# Designing a minibinder against a class II glutamine amidotransferase

The target is a class II glutamine amidotransferase from an Actinomycetota bacterium.

Target sequence: MCRLMAFASLTETTLPSFVGKEFPEFVELSKAHRDGWGLALASREGARVTKTSQSAAESPSFTDTVFSQTSSAGLLHFRWASPGLEVTDKNSHPFHYGDIAMIHNGAVTPYESLVPRIDSELLTLRNGDTDSELYFLFVLTMIHRSNFLDGVRAAIRTIKSEFDYSSINSMFFNNDYLVVVSEHNLNRIPAEGKEDYYELRYRLTDEGIVAASSGWKQDGWKLLENHQLLIYDRKNKSHTLESI

Starting binder: SSEADRLLFRAREIYKVIVQSIREGATERQLEVFYRYFLRVFRKMRRLVRRLRRSGSSSSSSTRRRARRALREMRRLLREVRRLRRENRRRNR

Modelled complex:
């Protein structure tokens, strides 16, 4: 069980500064998602990732990280590990490759069902034990065969048509885009989750976009409907919504 | 960039968020979270200044002076944060 946040901004910023007064409300979710946090930030040298198994609300390193680093795009993930899965840094989000980073909430089931669909060369990048890492490597496989946007589109369509999942809600960035995927099964909300557990919302301003999981104060944020893809073009400051 | 510079940068970023949050109508609960973040950074700076004082021969005098200046600036910011929070509480009562 996870909480997701992503941003893309026109200028370099820290994440708390870009989100503003509501940022503590999102961090409060980490009291329920105590098994770690991770941050990915865009940079000229590729995605930079910091992650730990400590709760964000209780971790001094969280504050140090989010207030010390600036970027024009990033992903923040709070985690509550499934029973039987080890809480380790290798099993934590974000996942990254080159300029690409991803965070995910949910599972593609059964575990490892995506393995046959992942290019063998990319599968060697596997470092942990989670289905989310395999989902990322499958998305990379599709990106490698095409381009970033078409690869993401193809990965989502393939999973919808050929696999079982609770959710493939995910957020990506690369040098050019921020992508938010809303795709989930409302019949597979975790027992601890509320009806809005899989909802994703976003806020657009002249300065960029922020997207996040529901479950905290988000006055004036728009709902990203289930079965939708939001594509934010970081260069053109424009966005599209696509049915998937 | 020195450790003192990095700590001062964090403190300034937190200060900016507090000021902007107050202007946007933040609740005391929202402000308390950011204030506790500021205090953590402030305590780290105090520890840095103490460490540098104790290790005098292994650190340059310019490094120690820079850390002390950073601490003084953080004290100024902390006083401002406390003043702004008191004013905000009065407006919200």
């Amino acid at each position: 069980m996870c909480r997701l946040m992503a941003f893309a901004s026109l200028t370099e910023t820290t994440l708390p500064s870009f989100v503003g007064k509501e940022f503590p409300e999102f961090v409060e979710l980490s009291k329920a998602h105590r098994d770690g946090w991770g941050l990915a930030l865009a940079s000229r040298e590729g995605a930079r990732v910091t992650k730990t198994s400590q709760s964000a609300a209780e971790s001094p390193s969280f504050t140090d990280t989010v207030f010390s680093q600036t970027s024009s795009a990033g992903l923040l993930h709070f985690r509550w590990a499934s029973p039987g899965l080890e809480v380790t840094d290798k099993n934590s989000h974000p996942f990254h490759y080159g300029d690409i980073a991803m965070i995910h909430n949910g599972a593609v089931t059964p575990y490892e069902s995506l393995v046959p669909r992942i290019d063998s060369e990319l599968l060697t990048l596997r470092n942990g034990d989670t289905d989310s890492e395999l989902y990322f490597l499958f998305v990379l496989t599709m990106i490698h065969r095409s381009n970033f946007l078409d690869g993401v589109r193809a990965a989502i369509r393939t999973i919808k048509s050929e696999f079982d999942y609770s959710s493939i809600n995910s957020m990506f960035f690369n040098n050019d885009y921020l992508v938010v995927v809303s795709e989930h099964n409302l019949n597979r909300i975790p027992a601890e989750g509320k009806e809005d557990y899989y909802e994703l919302r976003y806020r657009l301003t002249d300065e960029g976009i922020v997207a996040a999981s529901s479950g905290w104060k988000q006055d004036g944020w728009k709902l990203l409907e289930n079965h939708q893809l939001l594509i934010y073009d970081r260069k053109n400051k424009s966005h599209t919504l696509e049915s998937i | 960039s020195s450790e003192a510079d990095r700590l001062l940068f964090r403190a300034r970023e937190i200060y900016k968020v507090i000021v902007q949050s107050i202007r946007e109508g933040a609740t005391e609960r929202q402000l308390e979270v950011f204030y506790r973040y500021f205090l953590r950074v402030f305590r780290k700076m105090r520890r840095l200044v103490r460490r540098l004082r104790r290790s005098g021969s292994s650190s340059s005098s310019s490094t120690r002076r820079r850390a002390r200046r950073a601490l003084r600036e953080m004290r100024r910011l902390l006083r401002e944060v406390r003043r702004l929070r008191r004013e905000n509480r009065r407006r919200n009562r």

All structures and binding outcomes here are computed predictions, with no affinity measurements behind them.

## The first helix and the turn beyond it

The first variant combines V17T and S21M, in the binder's first helix, with V33I in its second. V17 rests on target P16 and S17, S21 on target K21, and V33 on target P24. Predicted binding deteriorates versus the incumbent, the best design so far, which here is the starting binder. M21 adds contact with target P24 and I33 with target E28, but T17 only grazes the surface. Putting a hydroxyl in place of a packing methyl may be the cost, though the mutations can't be separated.

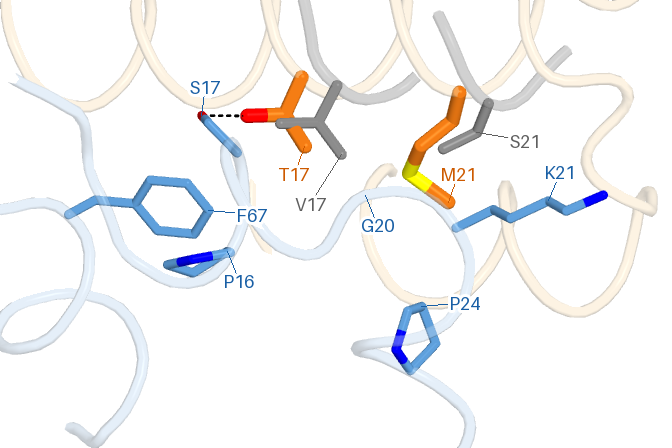
V17T and S21M near target P16, S17, K21 and P24, with old side chains gray, new ones orange and target residues blue. Dashes in these pictures mark polar contacts in a single prediction; the description keeps to bonds found in a majority of the models.

Next is V17L alone, enlarging the valine that sits on target P16 and S17. With V17L, the binder is predicted to hold the target less firmly. Leucine keeps target P16 and reaches G20 and F67, but leaves S17. Valine's compact shape seems to matter here, beyond just being hydrophobic.

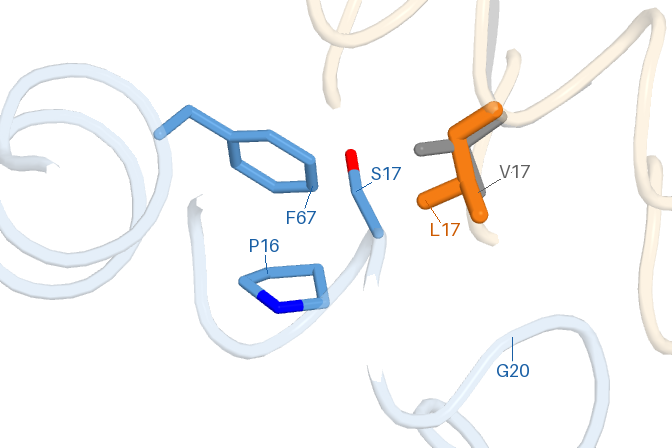
V17L beside target P16, S17, G20 and F67.

R10W, I14T and S21R all change the first helix. R10 lies against target D64, F67 and S68, forming a salt bridge with D64; I14 touches target F67, and S21 target K21. What this trio does, basically, is sharply reduce predicted binding. No reliable pose emerges. Tryptophan's bulk, a polar threonine against a phenyl ring, and arginine beside a lysine are all plausible culprits.

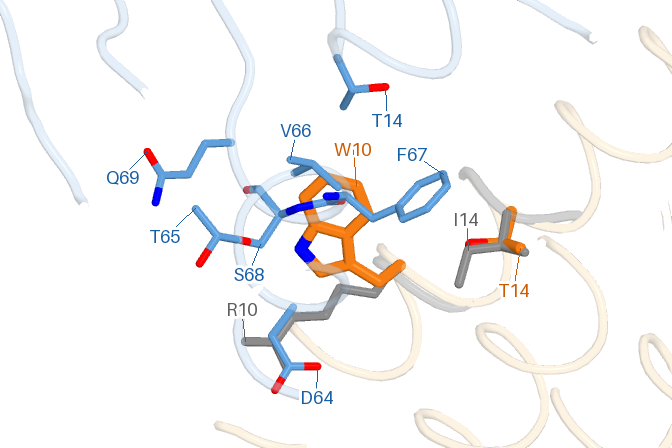
R10W and I14T, laid onto the incumbent's pose, near target D64, F67 and S68.

Another variant pairs R10K with G25N in the connecting loop and Q30M in the second helix. R10 has its salt bridge to target D64, G25 just brushes target K21, and Q30 leans on target K21 while hydrogen bonding to target E25. The combination yields a binder expected to grip less firmly than the incumbent. The pose shifts: K10 touches only target S68, N25 has no lasting contact, and M30 lies on target P24, V27 and E28. Methionine can't reproduce glutamine's hydrogen bond, which may contribute.

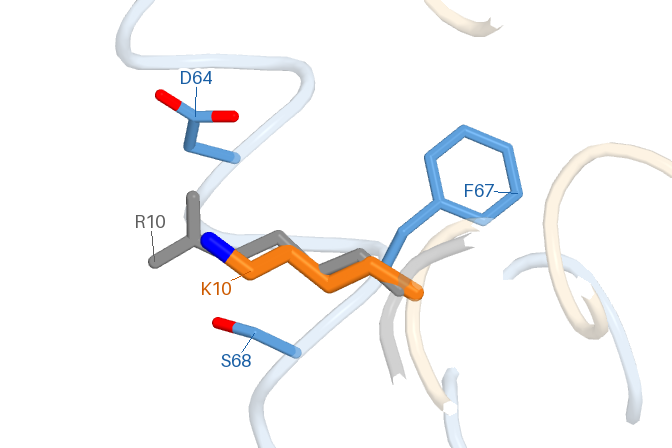
R10K near target D64, F67 and S68.

V17I and Q30Y enlarge both the valine on target P16 and S17 and the glutamine by target K21 and E25. Predicted binding deteriorates badly versus the incumbent. The model can't place this binder convincingly. Crowding at either site is possible, but there are no dependable contacts to confirm it.

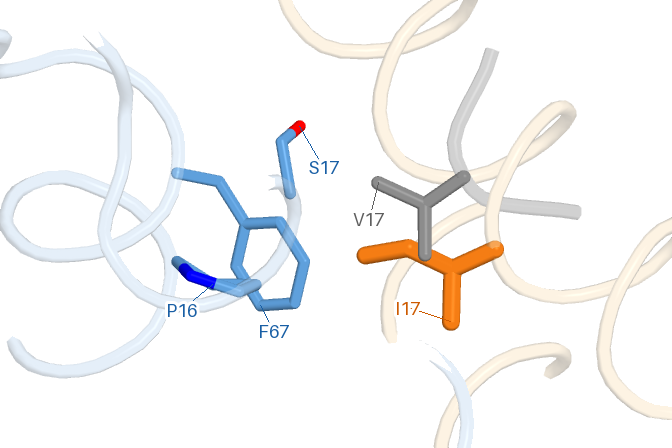
V17I beside target P16, S17 and F67.

Q30E puts a charge on the hydrogen-bond partner of target E25, while R93Q changes the binder's C-terminal residue, which has no regular target contact. With these two, the modelled binder holds on less firmly. E30 finds a salt bridge to target K217 but sits close to the like-charged target E25, and binder E24 loses its backbone hydrogen bond to target K21. Q93 stays out of contact, so repulsion at position 30 is the likelier explanation.

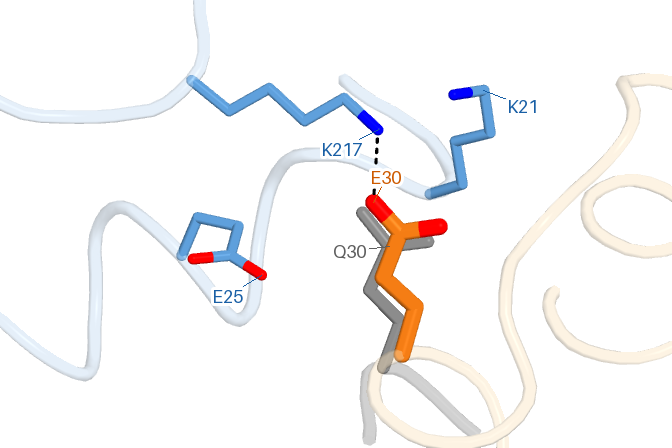
Q30E among target K21, E25 and K217.

E24L and F34I come next. E24, at the end of the first helix, touches target K21 and hydrogen bonds to it through its own backbone. F34, in the second helix, nestles against target F23, P24 and F67. What the pair does is reduce predicted binding, leaving no trustworthy pose. Either losing the acid beside a lysine or removing the ring from a hydrophobic patch could be responsible.

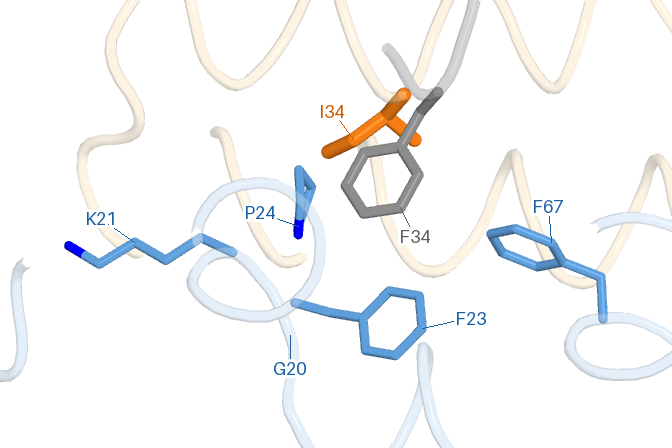
F34I near target G20, K21, F23, P24 and F67.

## The rim of the interface

F9M replaces a first-helix phenylalanine that lies against target S68. It yields a binder predicted to grip the target more firmly, and this becomes the incumbent. M9 itself has no steady contact, and binder R10 comes off target S68. However, binder E13 gains a hydrogen bond to target T14 and contact with F67, while binder Q20 bonds to the backbone of target S17. Removing the rigid ring may let the helix seat better.

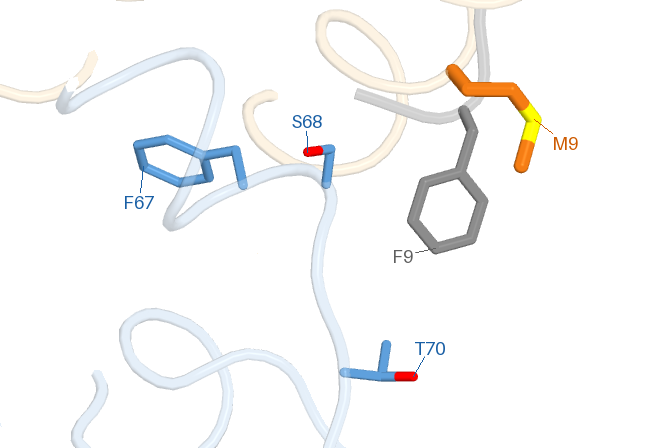
F9M near target F67, S68 and T70.

D5E lengthens an acidic side chain near the binder's N-terminus that makes no regular contact with the target. Predicted binding holds steady, and the incumbent stays. E5 doesn't engage the target either, so little change is what you'd expect.

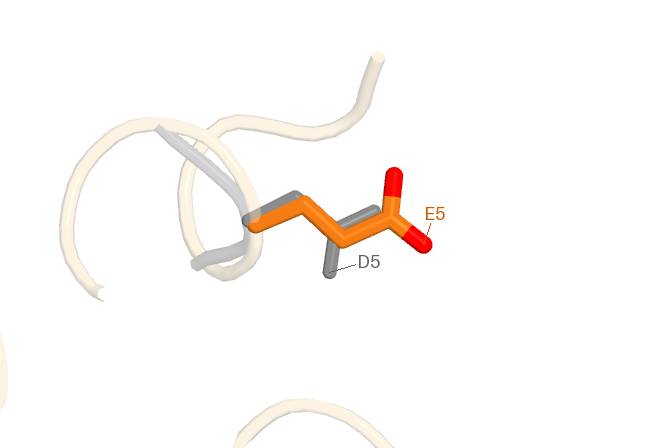
D5E, with no target residue close enough to draw.

E24D and Q30I flank the binder's loop. E24 now touches target K21 and hydrogen bonds with it through both residues' backbones; Q30 touches target K21 and E25 and hydrogen bonds to the latter. With both mutations, the binder is predicted to hold far less firmly. D24 keeps only the bond from its own backbone. I30 lies on target K21, P24 and E25 without hydrogen bonding, and binder Q20 loses its bond to target S17. This edge appears to need polar groups with enough reach, though neither mutation is isolated.

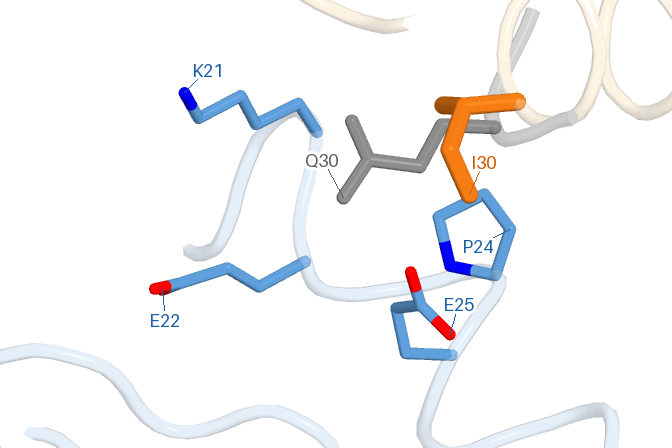
Q30I beside target K21, E22, P24 and E25.

## The patch around target F67

R23G removes a first-helix side chain with no steady target contact, and Y37F takes the hydroxyl off a second-helix tyrosine resting on target T63 and F67. What they do together is boost predicted binding, and both are carried forward. F37 keeps those contacts and adds target F62, while G23 stays clear. A plain phenyl ring probably suits this largely nonpolar spot, but an indirect effect of the glycine can't be excluded.

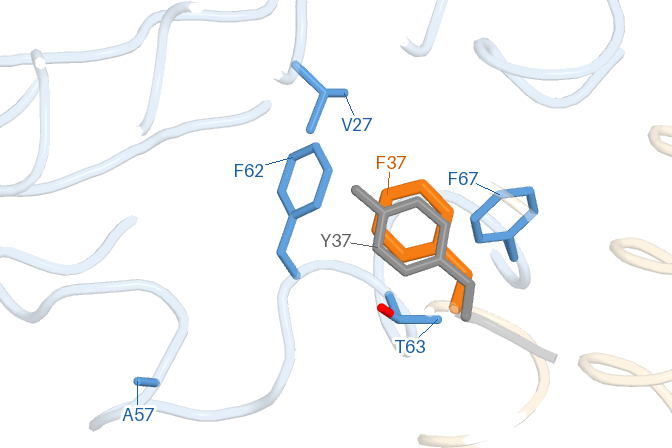
Y37F among target V27, F62, T63 and F67.

F34I now appears on its own, replacing the ring that touches target F23, P24 and F67. It yields a binder with a weaker predicted grip than the incumbent. Isoleucine retains only target P24. The short, branched side chain apparently can't span the distance to the target's phenylalanines, so this mutation could well have contributed to the earlier loss with E24L.

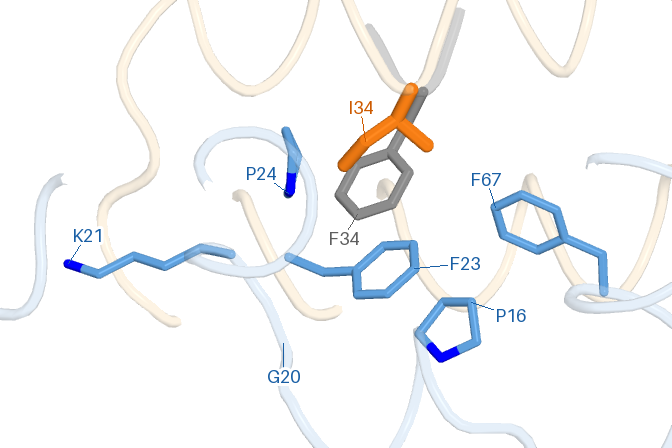
F34I near target F23, P24 and F67.

R10P replaces the first-helix arginine that currently touches target D64 and S68 and forms a salt bridge with D64. Predicted binding improves over the incumbent, so the proline stays. P10 fits against target D64, F67 and S68. Binder M9 now reaches target S68, binder V41 target T63, and binder K44 target P60. Proline usually disrupts helices, but here its compact ring may allow a closer fit, and the salt bridge proves dispensable in the model.

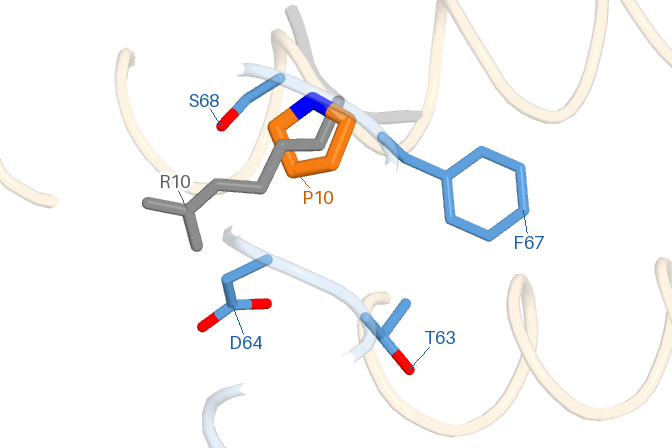
R10P beside target T63, D64, F67 and S68.

## Polar neighbors along both helices

K44E reverses a charge in the second helix. K44 touches target P60, hydrogen bonds to its backbone and forms a salt bridge with target D64. With K44E, the binder is predicted to hold about as firmly, and the incumbent is unchanged. E44 only skims target P60, and binder P10 loses target D64. Binder R6 picks up a salt bridge to that aspartate, which may compensate.

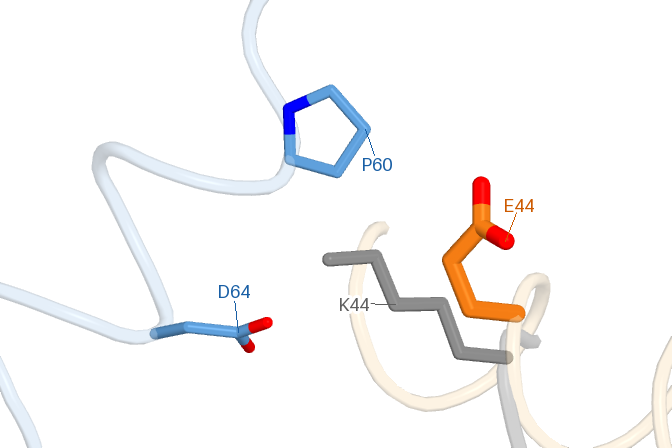
K44E near target P60 and D64.

E13Y, V17H and G25N arrive together. E13 hydrogen bonds to target T14 and touches T14 and F67, V17 sits on target P16 and S17, and G25 grazes target K21. What this set does is cut predicted binding severely, with no credible pose remaining. Two rings on the first helix's contact face could crowd the target, consistent with the other enlargements at position 17. Losing the loop glycine may also matter.

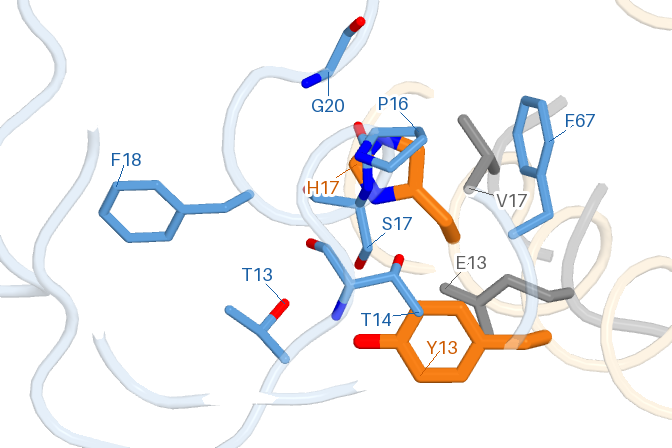
E13Y and V17H, laid onto the incumbent's pose, near target T14, P16, S17 and F67.

K16R swaps a first-helix lysine that has no lasting target contact. It yields a binder predicted to grip about as firmly as the incumbent, and isn't kept. R16 hydrogen bonds to target S17, and binder R29 pairs with target E25. Such exposed polar contacts may add little because water competes for them.

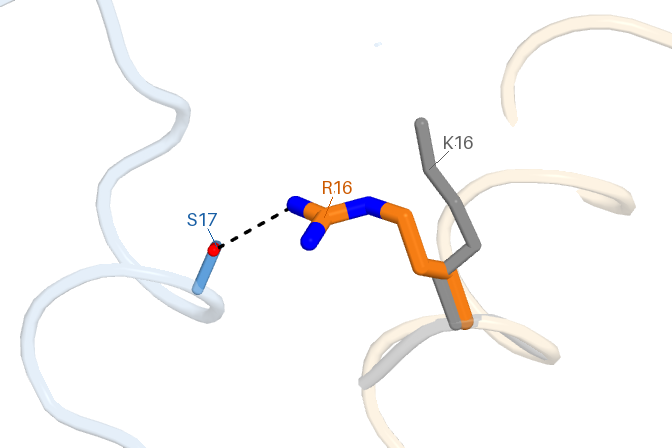
K16R beside target S17.

## The face of the second helix

F34Y, R40I and K44E all lie along the second helix. F34 contacts target F23, P24 and F67, R40 barely reaches target A57 and T63, and K44 has its links to target P60 and D64. Predicted binding improves over the incumbent, and all three are carried forward.

Y34 keeps the ring's contacts, adds target P16 and hydrogen bonds to the backbone of target G20. I40 settles on target E58 and P60, and E44 touches P60. Binder R29 and R43 form salt bridges with target E25 and E58, respectively, while binder P10 loses target D64. Since K44E alone changes little, the gain plausibly comes from the tyrosine's added bond, the isoleucine's packing or both.

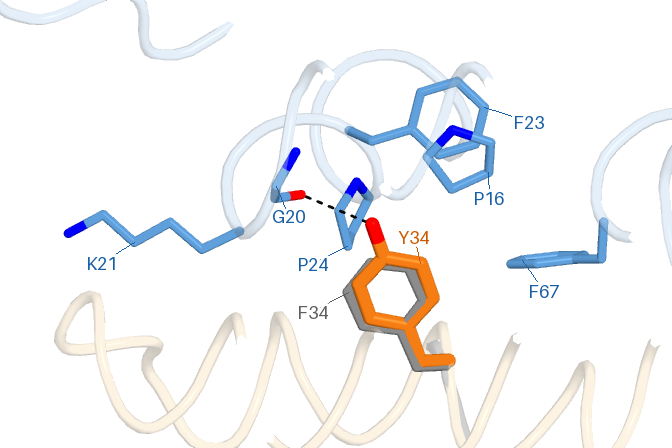
F34Y among target P16, G20, F23, P24 and F67.

A26D changes the loop alanine against target K21, and F37L replaces the ring that now spans target V27, F62, T63 and F67. With this pair, the binder is predicted to hold much less firmly, so the incumbent stands. D26 still touches target K21, but L37 keeps only target F67. Binder P10 slips off target F67, and binder Q20 and S21 lose a hydrogen bond to target S17 and contact with target K21, respectively. Leucine probably underfills the patch, though the aspartate may share the blame.

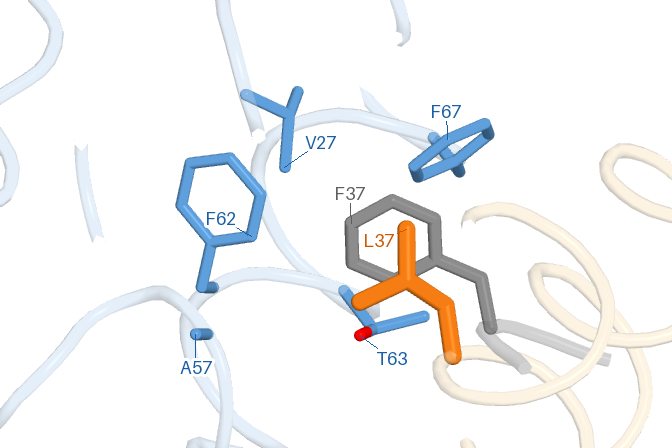
F37L near target V27, F62, T63 and F67.

## What this target wants from a binder

The best design carries F9M, R10P, R23G, F34Y, Y37F, R40I and K44E. Its predicted binding is far better than the starting binder's, and its interface is modelled with confidence.

Final binder: SSEADRLLMPAREIYKVIVQSIGEGATERQLEVYYRFFLIVFREMRRLVRRLRRSGSSSSSSTRRRARRALREMRRLLREVRRLRRENRRRNR

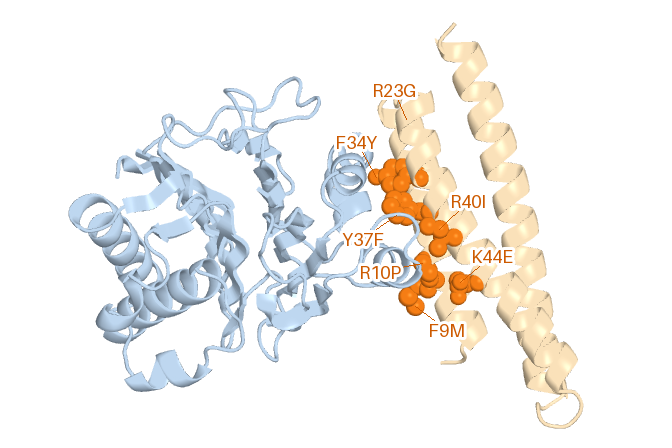
The final complex, with the target pale blue, the binder pale orange and side chains that differ from the start as orange spheres.

The predictions favor aromatic rings at binder positions 34 and 37, covering target F23, P24, V27, F62, T63 and F67. Tyrosine at 34 can also bond to the backbone of target G20, while phenylalanine suits 37. Binder I40 extends the packing toward target P60, though its benefit is never isolated.

Along the first helix, they favor methionine over phenylalanine at 9, proline at 10 and valine at 17. Binder I14 rests on target F67, and binder E13 and Q20 hydrogen bond to target T14 and S17. Around the loop, the predictions favor keeping binder E24 and Q30 against target K21 and E25, although those positions are only changed in combinations.

The things to avoid, as modelled, are smaller aliphatic replacements for the rings at 34 and 37, extra bulk at 17, and an acid at 30 beside target E25. Exposed salt bridges look more negotiable: the best design does without both original ones to target D64.